# Side-chain swaps in a nanobody designed against a YjbQ family protein

## The target and its site

The target is a YjbQ family protein from Methanosarcina sp., and its sequence may represent one domain. The site consists mostly of loops, with adjoining helix and strand, and mixes hydrophobic, polar and charged residues.

Target sequence: MPVETREISVTAKEDCGIVNITEMVSEEVENSKIRSGTVTVFCIGSTGAITTMEFELNLSKDVEETLNELIPLNKDYHHHKTWGDFNGGSHLRSLIVGPSLTVPFVEKKLTLGTWQQIVYINFDRIKKVRKIVLQIIGEF

Starting nanobody sequence: EVQLVESGGGLVQAGGSLRLFCAASGFTVSDYDTAWLRQAPGKRREWVALINTLGKANYADSVKDRFTISRDNAKNTVSLQMNSLKPEDTAIYFCARKDDIIPALWGQGTQVTVSS

Backbone model:
Amino acid sequence: MPVETREISVTAKEDCGIVNITEMVSEEVENSKIRSGTVTVFCIGSTGAITTMEFELNLSKDVEETLNELIPLNKDYHHHKTWGDFNGGSHLRSLIVGPSLTVPFVEKKLTLGTWQQIVYINFDRIKKVRKIVLQIIGEF
Amino acid sequence: EVQLVESGGGLVQAGGSLRLFCAASGFTVSDYDTAWLRQAPGKRREWVALINTLGKANYADSVKDRFTISRDNAKNTVSLQMNSLKPEDTAIYFCARKDDIIPALWGQGTQVTVSS
């Protein structure tokens, strides 16, 4: 079964920057030799996440506010005793949301819903360029 | 080759000061977080100070206001200024490069002994 591995770079603001990467993923699938299959979208690093959402301003605010309530970044987590980097909340958010997802595509079209976009979220305490691996598996 | 080398350890009387250095080779020190940790005899290694890629410093409560971490990008070094030293500061001090993806890089350590 054919496999193509691609990499994209995405920059998002600190703490809860959300970036719609749907067009970037779609473009890499279009540029591949694979016509139908799956694409795995994987964020390299333990302070970022990949998921889907309706990508619009008010929901993005709700995401940040909800995470601030459930997993506040300014709380003194046990992880801070390991390195003193004060990013324990960033790691917890990442492991709960998850670093990857797999999206099917048919005839080069991602099978996303109308209000469903692929997003990268930066939970780190600094603005960061993040590498995201796209692994495309399928048939010509 | 990629390495960290600590220096500046020694014997000092309580209340004195000492400055440790961590020299990086094979990589640019400002591209990573750099931490100082210490291990006293019979104790677990504990974090002491960290300087992040943006130059922000963080300190363990036990050394806050006495120790200062700084980075010299021109010399590719990180240093730890230790003031008002106490016998409980006696330990082997290690510098480490913290990375998001690969295991931490450690130096060999430098002994600090604070006599009463």

All structures and outcomes here are model predictions, not experimental results. Numbering is sequential along each chain, rather than by an antibody scheme. Every swap is in the binder, and each trial is compared with the parent sequence, the best design up to that point.

## The binding loops and target Trp83

Trial 1 applies Thr53Pro + Lys98Thr + Ala104Pro, the first in CDR2 and the others in CDR3. The starting design cannot be placed reliably on the target, so the old residues have no assignable contacts. The combination is predicted to improve binding and becomes the parent sequence. Pro53 rests against target Ile126, while Thr98 and Pro104 meet target Trp83. The prolines may stiffen their loops while offering nonpolar surface, but no swap is isolated.

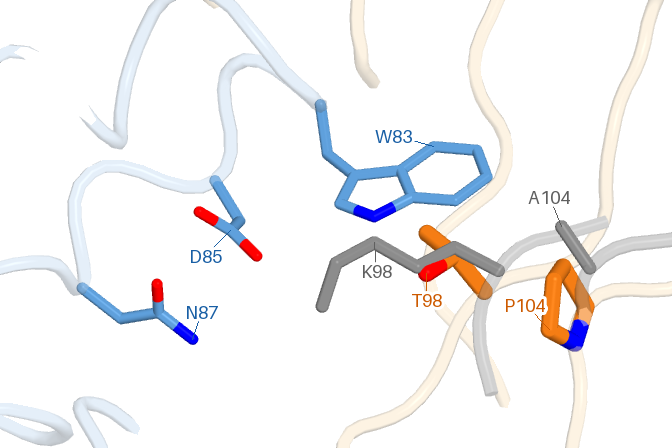
Lys98Thr and Ala104Pro near target Trp83, Asp85 and Asn87, with old side chains gray, new ones orange and target residues blue. These views use one predicted model apiece and draw its polar contacts as dashes; some don't hold up in repeat predictions, and the text doesn't count them.

Trial 2 makes Ala35Ser + Leu54Ala + Asp100Gly. Ala35 in CDR1 grazes target Trp83, and Leu54 lies against target Ile126. Asp100 hydrogen-bonds to target Thr47 and forms salt bridges with target Lys128 and Arg130. The variant is far inferior by the score. It has no dependable pose, plausibly because polar and hydrophobic contacts are removed together.

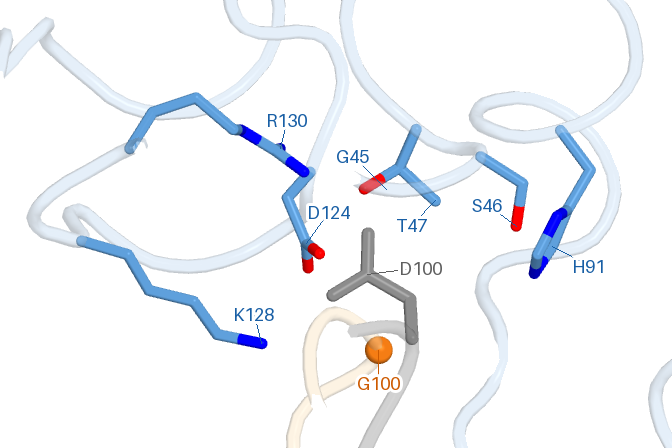
Asp100Gly near target Thr47, Lys128 and Arg130.

Trial 3 combines Thr98Ser + Asp100Asn + Ile101Thr in CDR3. Thr98 touches target Trp83, Asp100 holds the polar contacts just described, and Ile101 brushes target Ile44, Gly45, Lys128 and Arg130. These swaps are predicted to be very harmful, and the pose becomes uncertain. Losing the charge at 100 may contribute, though the other swaps could too.

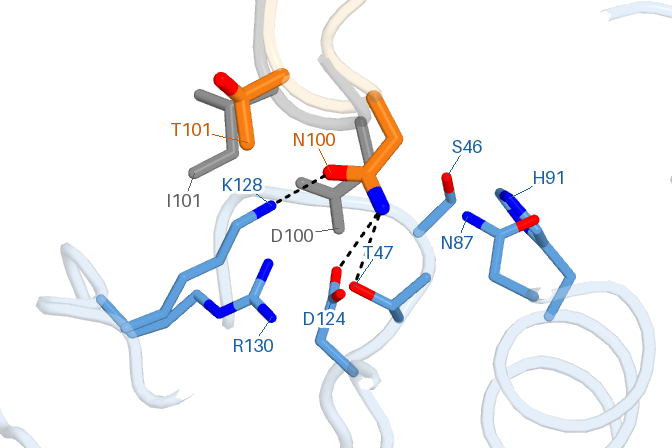
Asp100Asn and Ile101Thr near target Thr47, Lys128 and Arg130.

In trial 4, Ala35Pro replaces the alanine at the edge of target Trp83. The swap is predicted to stabilize the complex and is carried forward. Pro35 sits against the tryptophan, probably because its ring offers more nonpolar surface. Binder Asp100 also gains contact with target Gly45 and hydrogen bonds to target Ser46, although it loses its bridge to target Lys128, and binder Leu50 leaves Trp83.

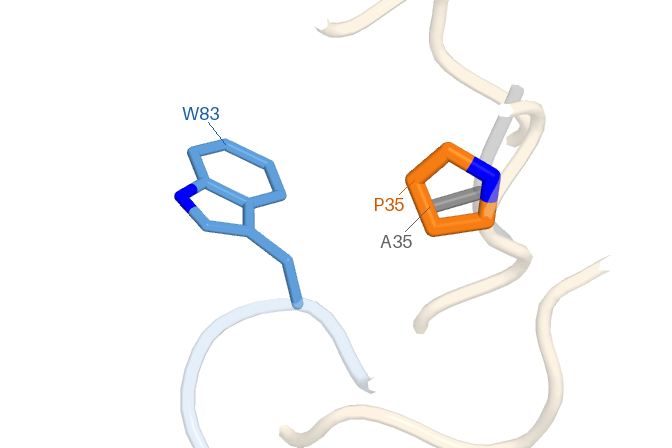
Ala35Pro beside target Trp83.

Trial 5 introduces Pro35Thr + Pro53Gly, where Pro35 contacts target Trp83 and Pro53 now only skims target Ile126. The pair is predicted to impair binding severely. No reliable placement remains, perhaps because both positions lose rigidity and nonpolar surface.

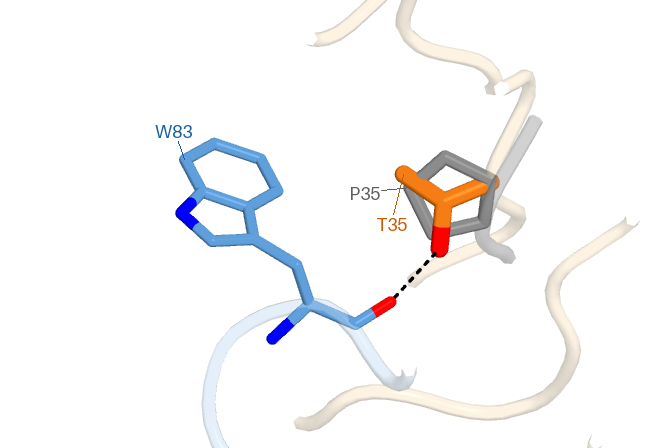
Pro35Thr beside target Trp83.

Trial 6, Thr98Lys, restores the starting residue in place of a threonine that touches target Trp83. The swap is predicted to be harmless but brings no clear gain, so Thr98 stays. Lys98 keeps the tryptophan contact and adds a salt bridge to target Asp85, whose benefit may be offset by the cost of ordering a flexible side chain. This suggests that the prolines mattered more in trial 1.

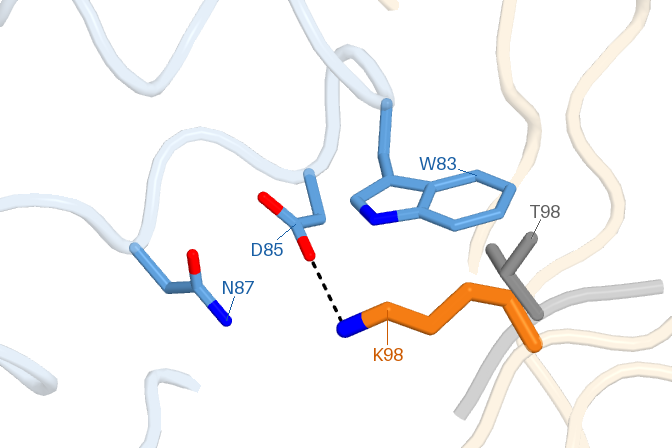
Thr98Lys near target Trp83 and Asp85.

## Contacts around target Lys128 and Gly84

Trial 7 tests Asp99Phe at a CDR3 position that makes only slight contact with target Lys128. By the score, the variant is inferior. Its pose is unresolved, but an aromatic ring may suit the neighborhood of a lysine less well than a carboxylate does.

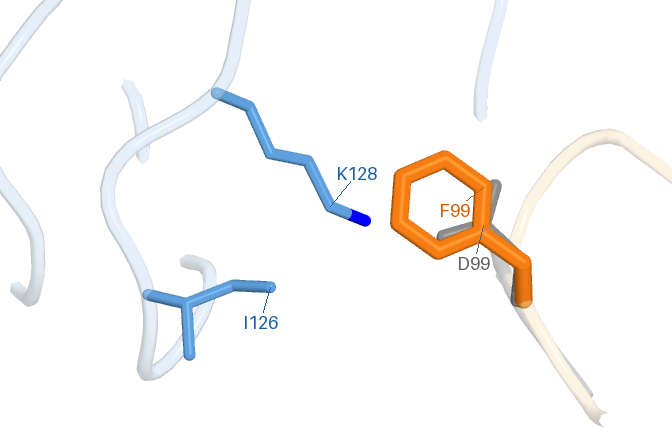
Asp99Phe near target Ile126 and Lys128.

Trial 8 pairs Leu50Asn + Ile101Ser. Leu50 in CDR2 lies against target Gly84 and Asp85, while Ile101 lightly touches target Ile44, Val129 and Arg130. The pair is predicted to be very helpful and forms the new parent sequence. Asn50 hydrogen-bonds to the backbone of target Gly84, and Ser101 settles against target Ile44. Binder Asp100 regains its bridge to target Lys128 and trades a bond to the side chain of target Ser46 for a backbone-to-backbone one. Binder Asn58 loses its bond to Gly84, and binder Asp33 no longer sits close to the like charge of target Asp85. These polar replacements may allow a closer fit, but their effects cannot be separated.

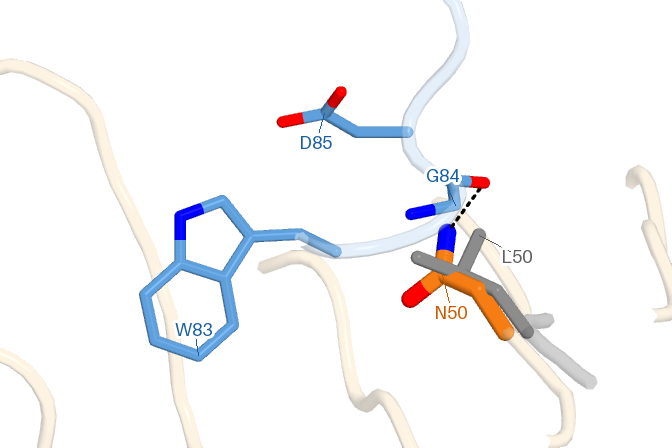
Leu50Asn near target Trp83, Gly84 and Asp85.

Trial 9, Asp99Lys, reverses the charge of a residue that now forms a salt bridge with target Lys128. A large destabilization of the complex is predicted. The binder cannot be positioned with confidence, likely because attraction becomes repulsion. With trial 7, this points to a preference for an acid here.

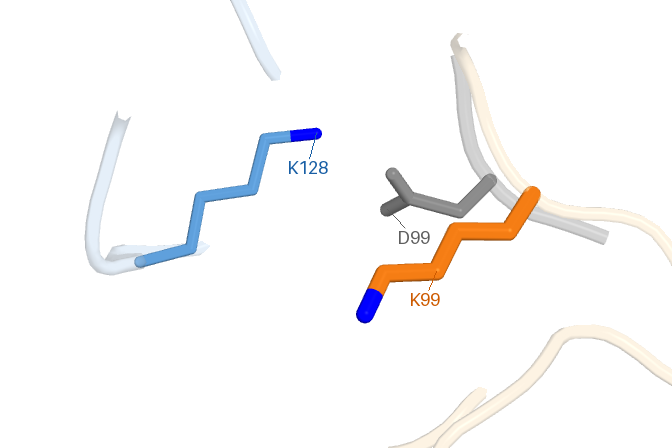
Asp99Lys beside target Lys128.

## The target loop from Gly45 to Thr47

Trial 10 makes Asp31Gly + Asp33Gly + Asp100Asn. In CDR1, Asp31 has no lasting target contact and Asp33 just reaches target Asp85. Asp100 touches target Gly45, hydrogen-bonds to target Ser46 and Thr47, and bridges target Lys128 and Arg130, despite the nearby negative charge of target Asp124. The variant is far inferior by the score. Neither glycine holds a contact, and binder Ser101 leaves target Ile44. Asn100 hydrogen-bonds to target Thr47, Asp124 and Lys128 but loses the salt bridges and the Ser46 bonds. Neutral bonds may be poor substitutes, though the glycines could also loosen CDR1.

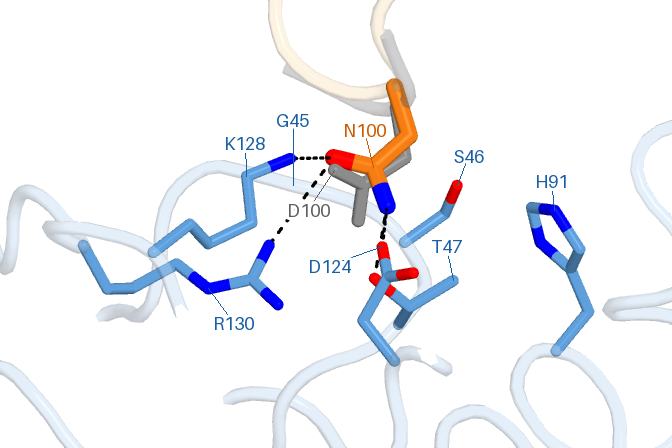
Asp100Asn near target Ser46, Thr47, Asp124, Lys128 and Arg130.

Trial 11 applies Asn58Glu + Thr98Ile + Asp100Gly. Asn58 in CDR2 contacts target Phe86, Thr98 contacts target Trp83, and Asp100 has the same network. The set is predicted to be very harmful. It yields no trustworthy pose, and removal of the Asp100 side chain is a plausible but unisolated cause.

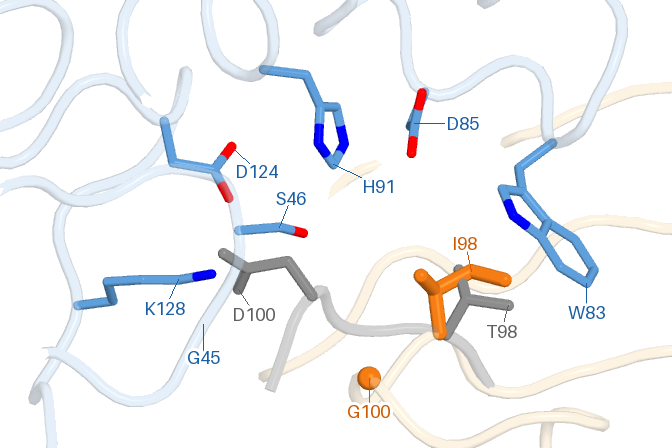
Asp100Gly and Thr98Ile, overlaid on the parent's pose, near target Ser46, Trp83 and Lys128.

Trial 12 changes only that aspartate, with its hydrogen bonds and salt bridges, through Asp100Gln. Predicted binding is greatly impaired. Gln100 still touches target Thr47 but makes none of those polar interactions. The position appears to need a short, negatively charged side chain, consistent with every replacement tried there.

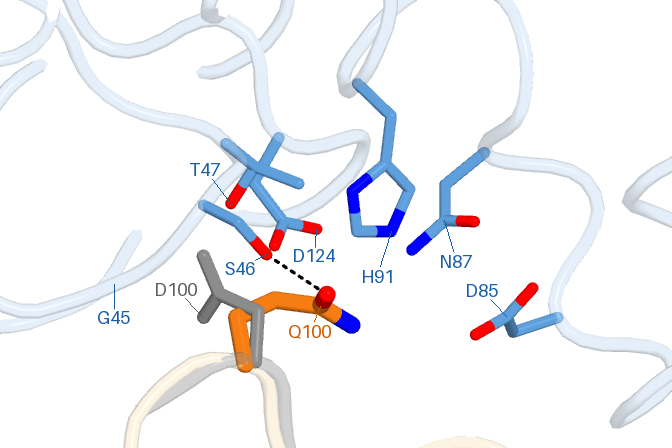
Asp100Gln near target Gly45, Ser46, Thr47 and Asp124.

## The surface spanning target Trp83, Phe86 and Ile126

Trial 13 introduces Asp31Trp + Asn58Trp, where Asp31 has no persistent partner and Asn58 lies against target Phe86. The pair is predicted to destabilize the complex. Trp31 finds no partner either, Trp58 keeps the Phe86 contact, and binder Asp100 loses its backbone-to-backbone bond with target Ser46. The added bulk may shift the binder slightly.

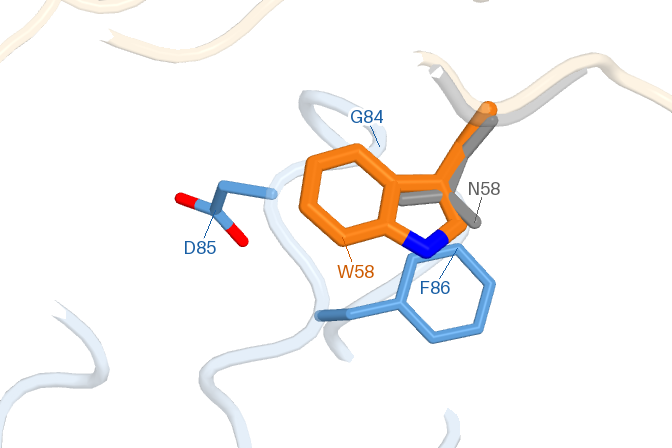
Asn58Trp near target Gly84, Asp85 and Phe86.

Trial 14 combines Pro53Arg + Asn58Gly + Pro104Leu, at residues touching target Ile126, Phe86 and Trp83, respectively. The score places the variant far below the parent sequence. Arg53 and Leu104 keep their partners, but Arg53 brings positive charge near target Lys128, and Gly58 hardly reaches Phe86. Binder Asp100 again loses its backbone-to-backbone bond. Repulsion, reduced packing and looser loops could all contribute.

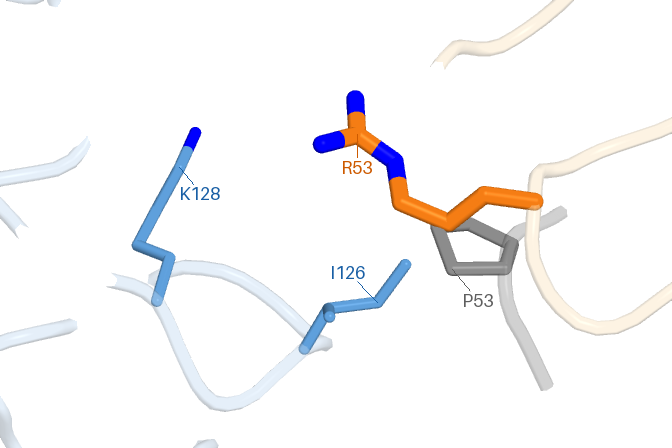
Pro53Arg near target Ile126 and Lys128.

Trial 15, Thr98Val, replaces the hydroxyl of the threonine beside target Trp83 with a methyl group. The swap is predicted to be neutral and is not adopted. Val98 preserves the contact, while binder Asp33 moves near the like charge of target Asp85. As with lysine, the result suggests that the hydroxyl is dispensable.

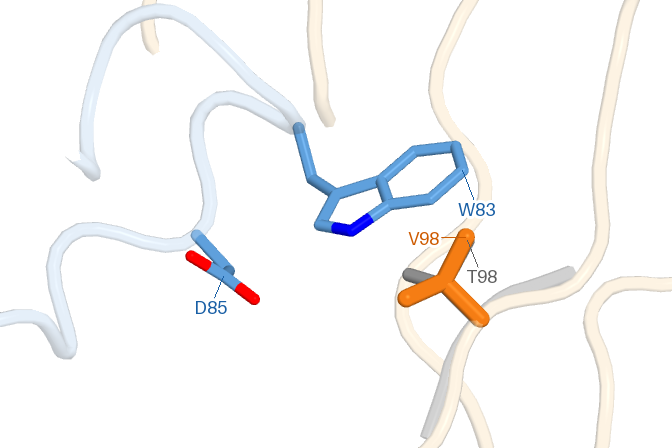
Thr98Val near target Trp83 and Asp85.

Trial 16 makes Asn50Ser + Pro53Leu. Asn50 bonds to the backbone of target Gly84, and Pro53 rests on target Ile126. Together the swaps are predicted to impair binding sharply. Ser50 bonds to the backbone of target Trp83 instead, Leu53 still meets Ile126, and binder Asp33 approaches target Asp85. The contacts change too little to explain so large a drop, though lost proline rigidity may matter.

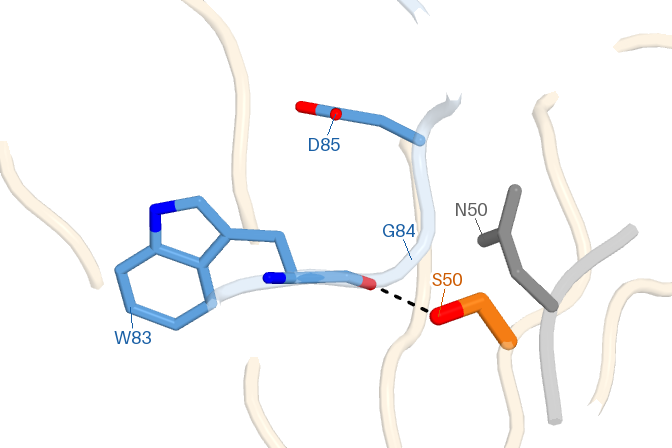
Asn50Ser near target Trp83, Gly84 and Asp85.

## The final interface

The best design is that of trial 8, carrying Ala35Pro + Leu50Asn + Thr53Pro + Lys98Thr + Ile101Ser + Ala104Pro. It is far superior to the start by the score, and its interface is predicted with moderate confidence.

Final nanobody sequence: EVQLVESGGGLVQAGGSLRLFCAASGFTVSDYDTPWLRQAPGKRREWVANINPLGKANYADSVKDRFTISRDNAKNTVSLQMNSLKPEDTAIYFCARTDDSIPPLWGQGTQVTVSS

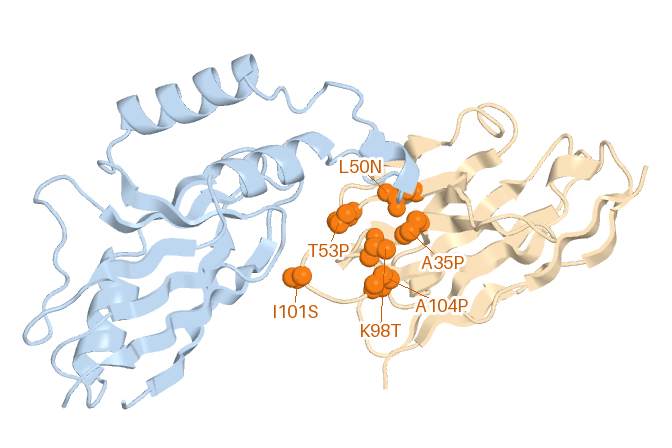
The final complex, with the target pale blue, the binder pale orange and side chains that differ from the start as orange spheres.

The predictions favor nonpolar enclosure of target Trp83, supplied by binder Pro35, Thr98 and Pro104 with the untested framework residues Leu37, Trp47 and Trp106. Proline outperforms alanine at 35, whereas 98 tolerates threonine, valine or lysine. Binder Pro53 and Leu54 cover target Ile126, and Asn58 meets target Phe86.

On the polar side, they favor aspartate at binder position 100 for the target's Gly45 to Thr47 loop, Lys128 and Arg130, and an acid at 99 for Lys128. As a pair, asparagine at 50 and serine at 101 are favored over the original hydrophobic residues. The changes to avoid are neutralizing Asp100 and making position 99 aromatic or positive. Replacing the prolines or Asn58 is also disfavored, though that evidence comes only from combined swaps.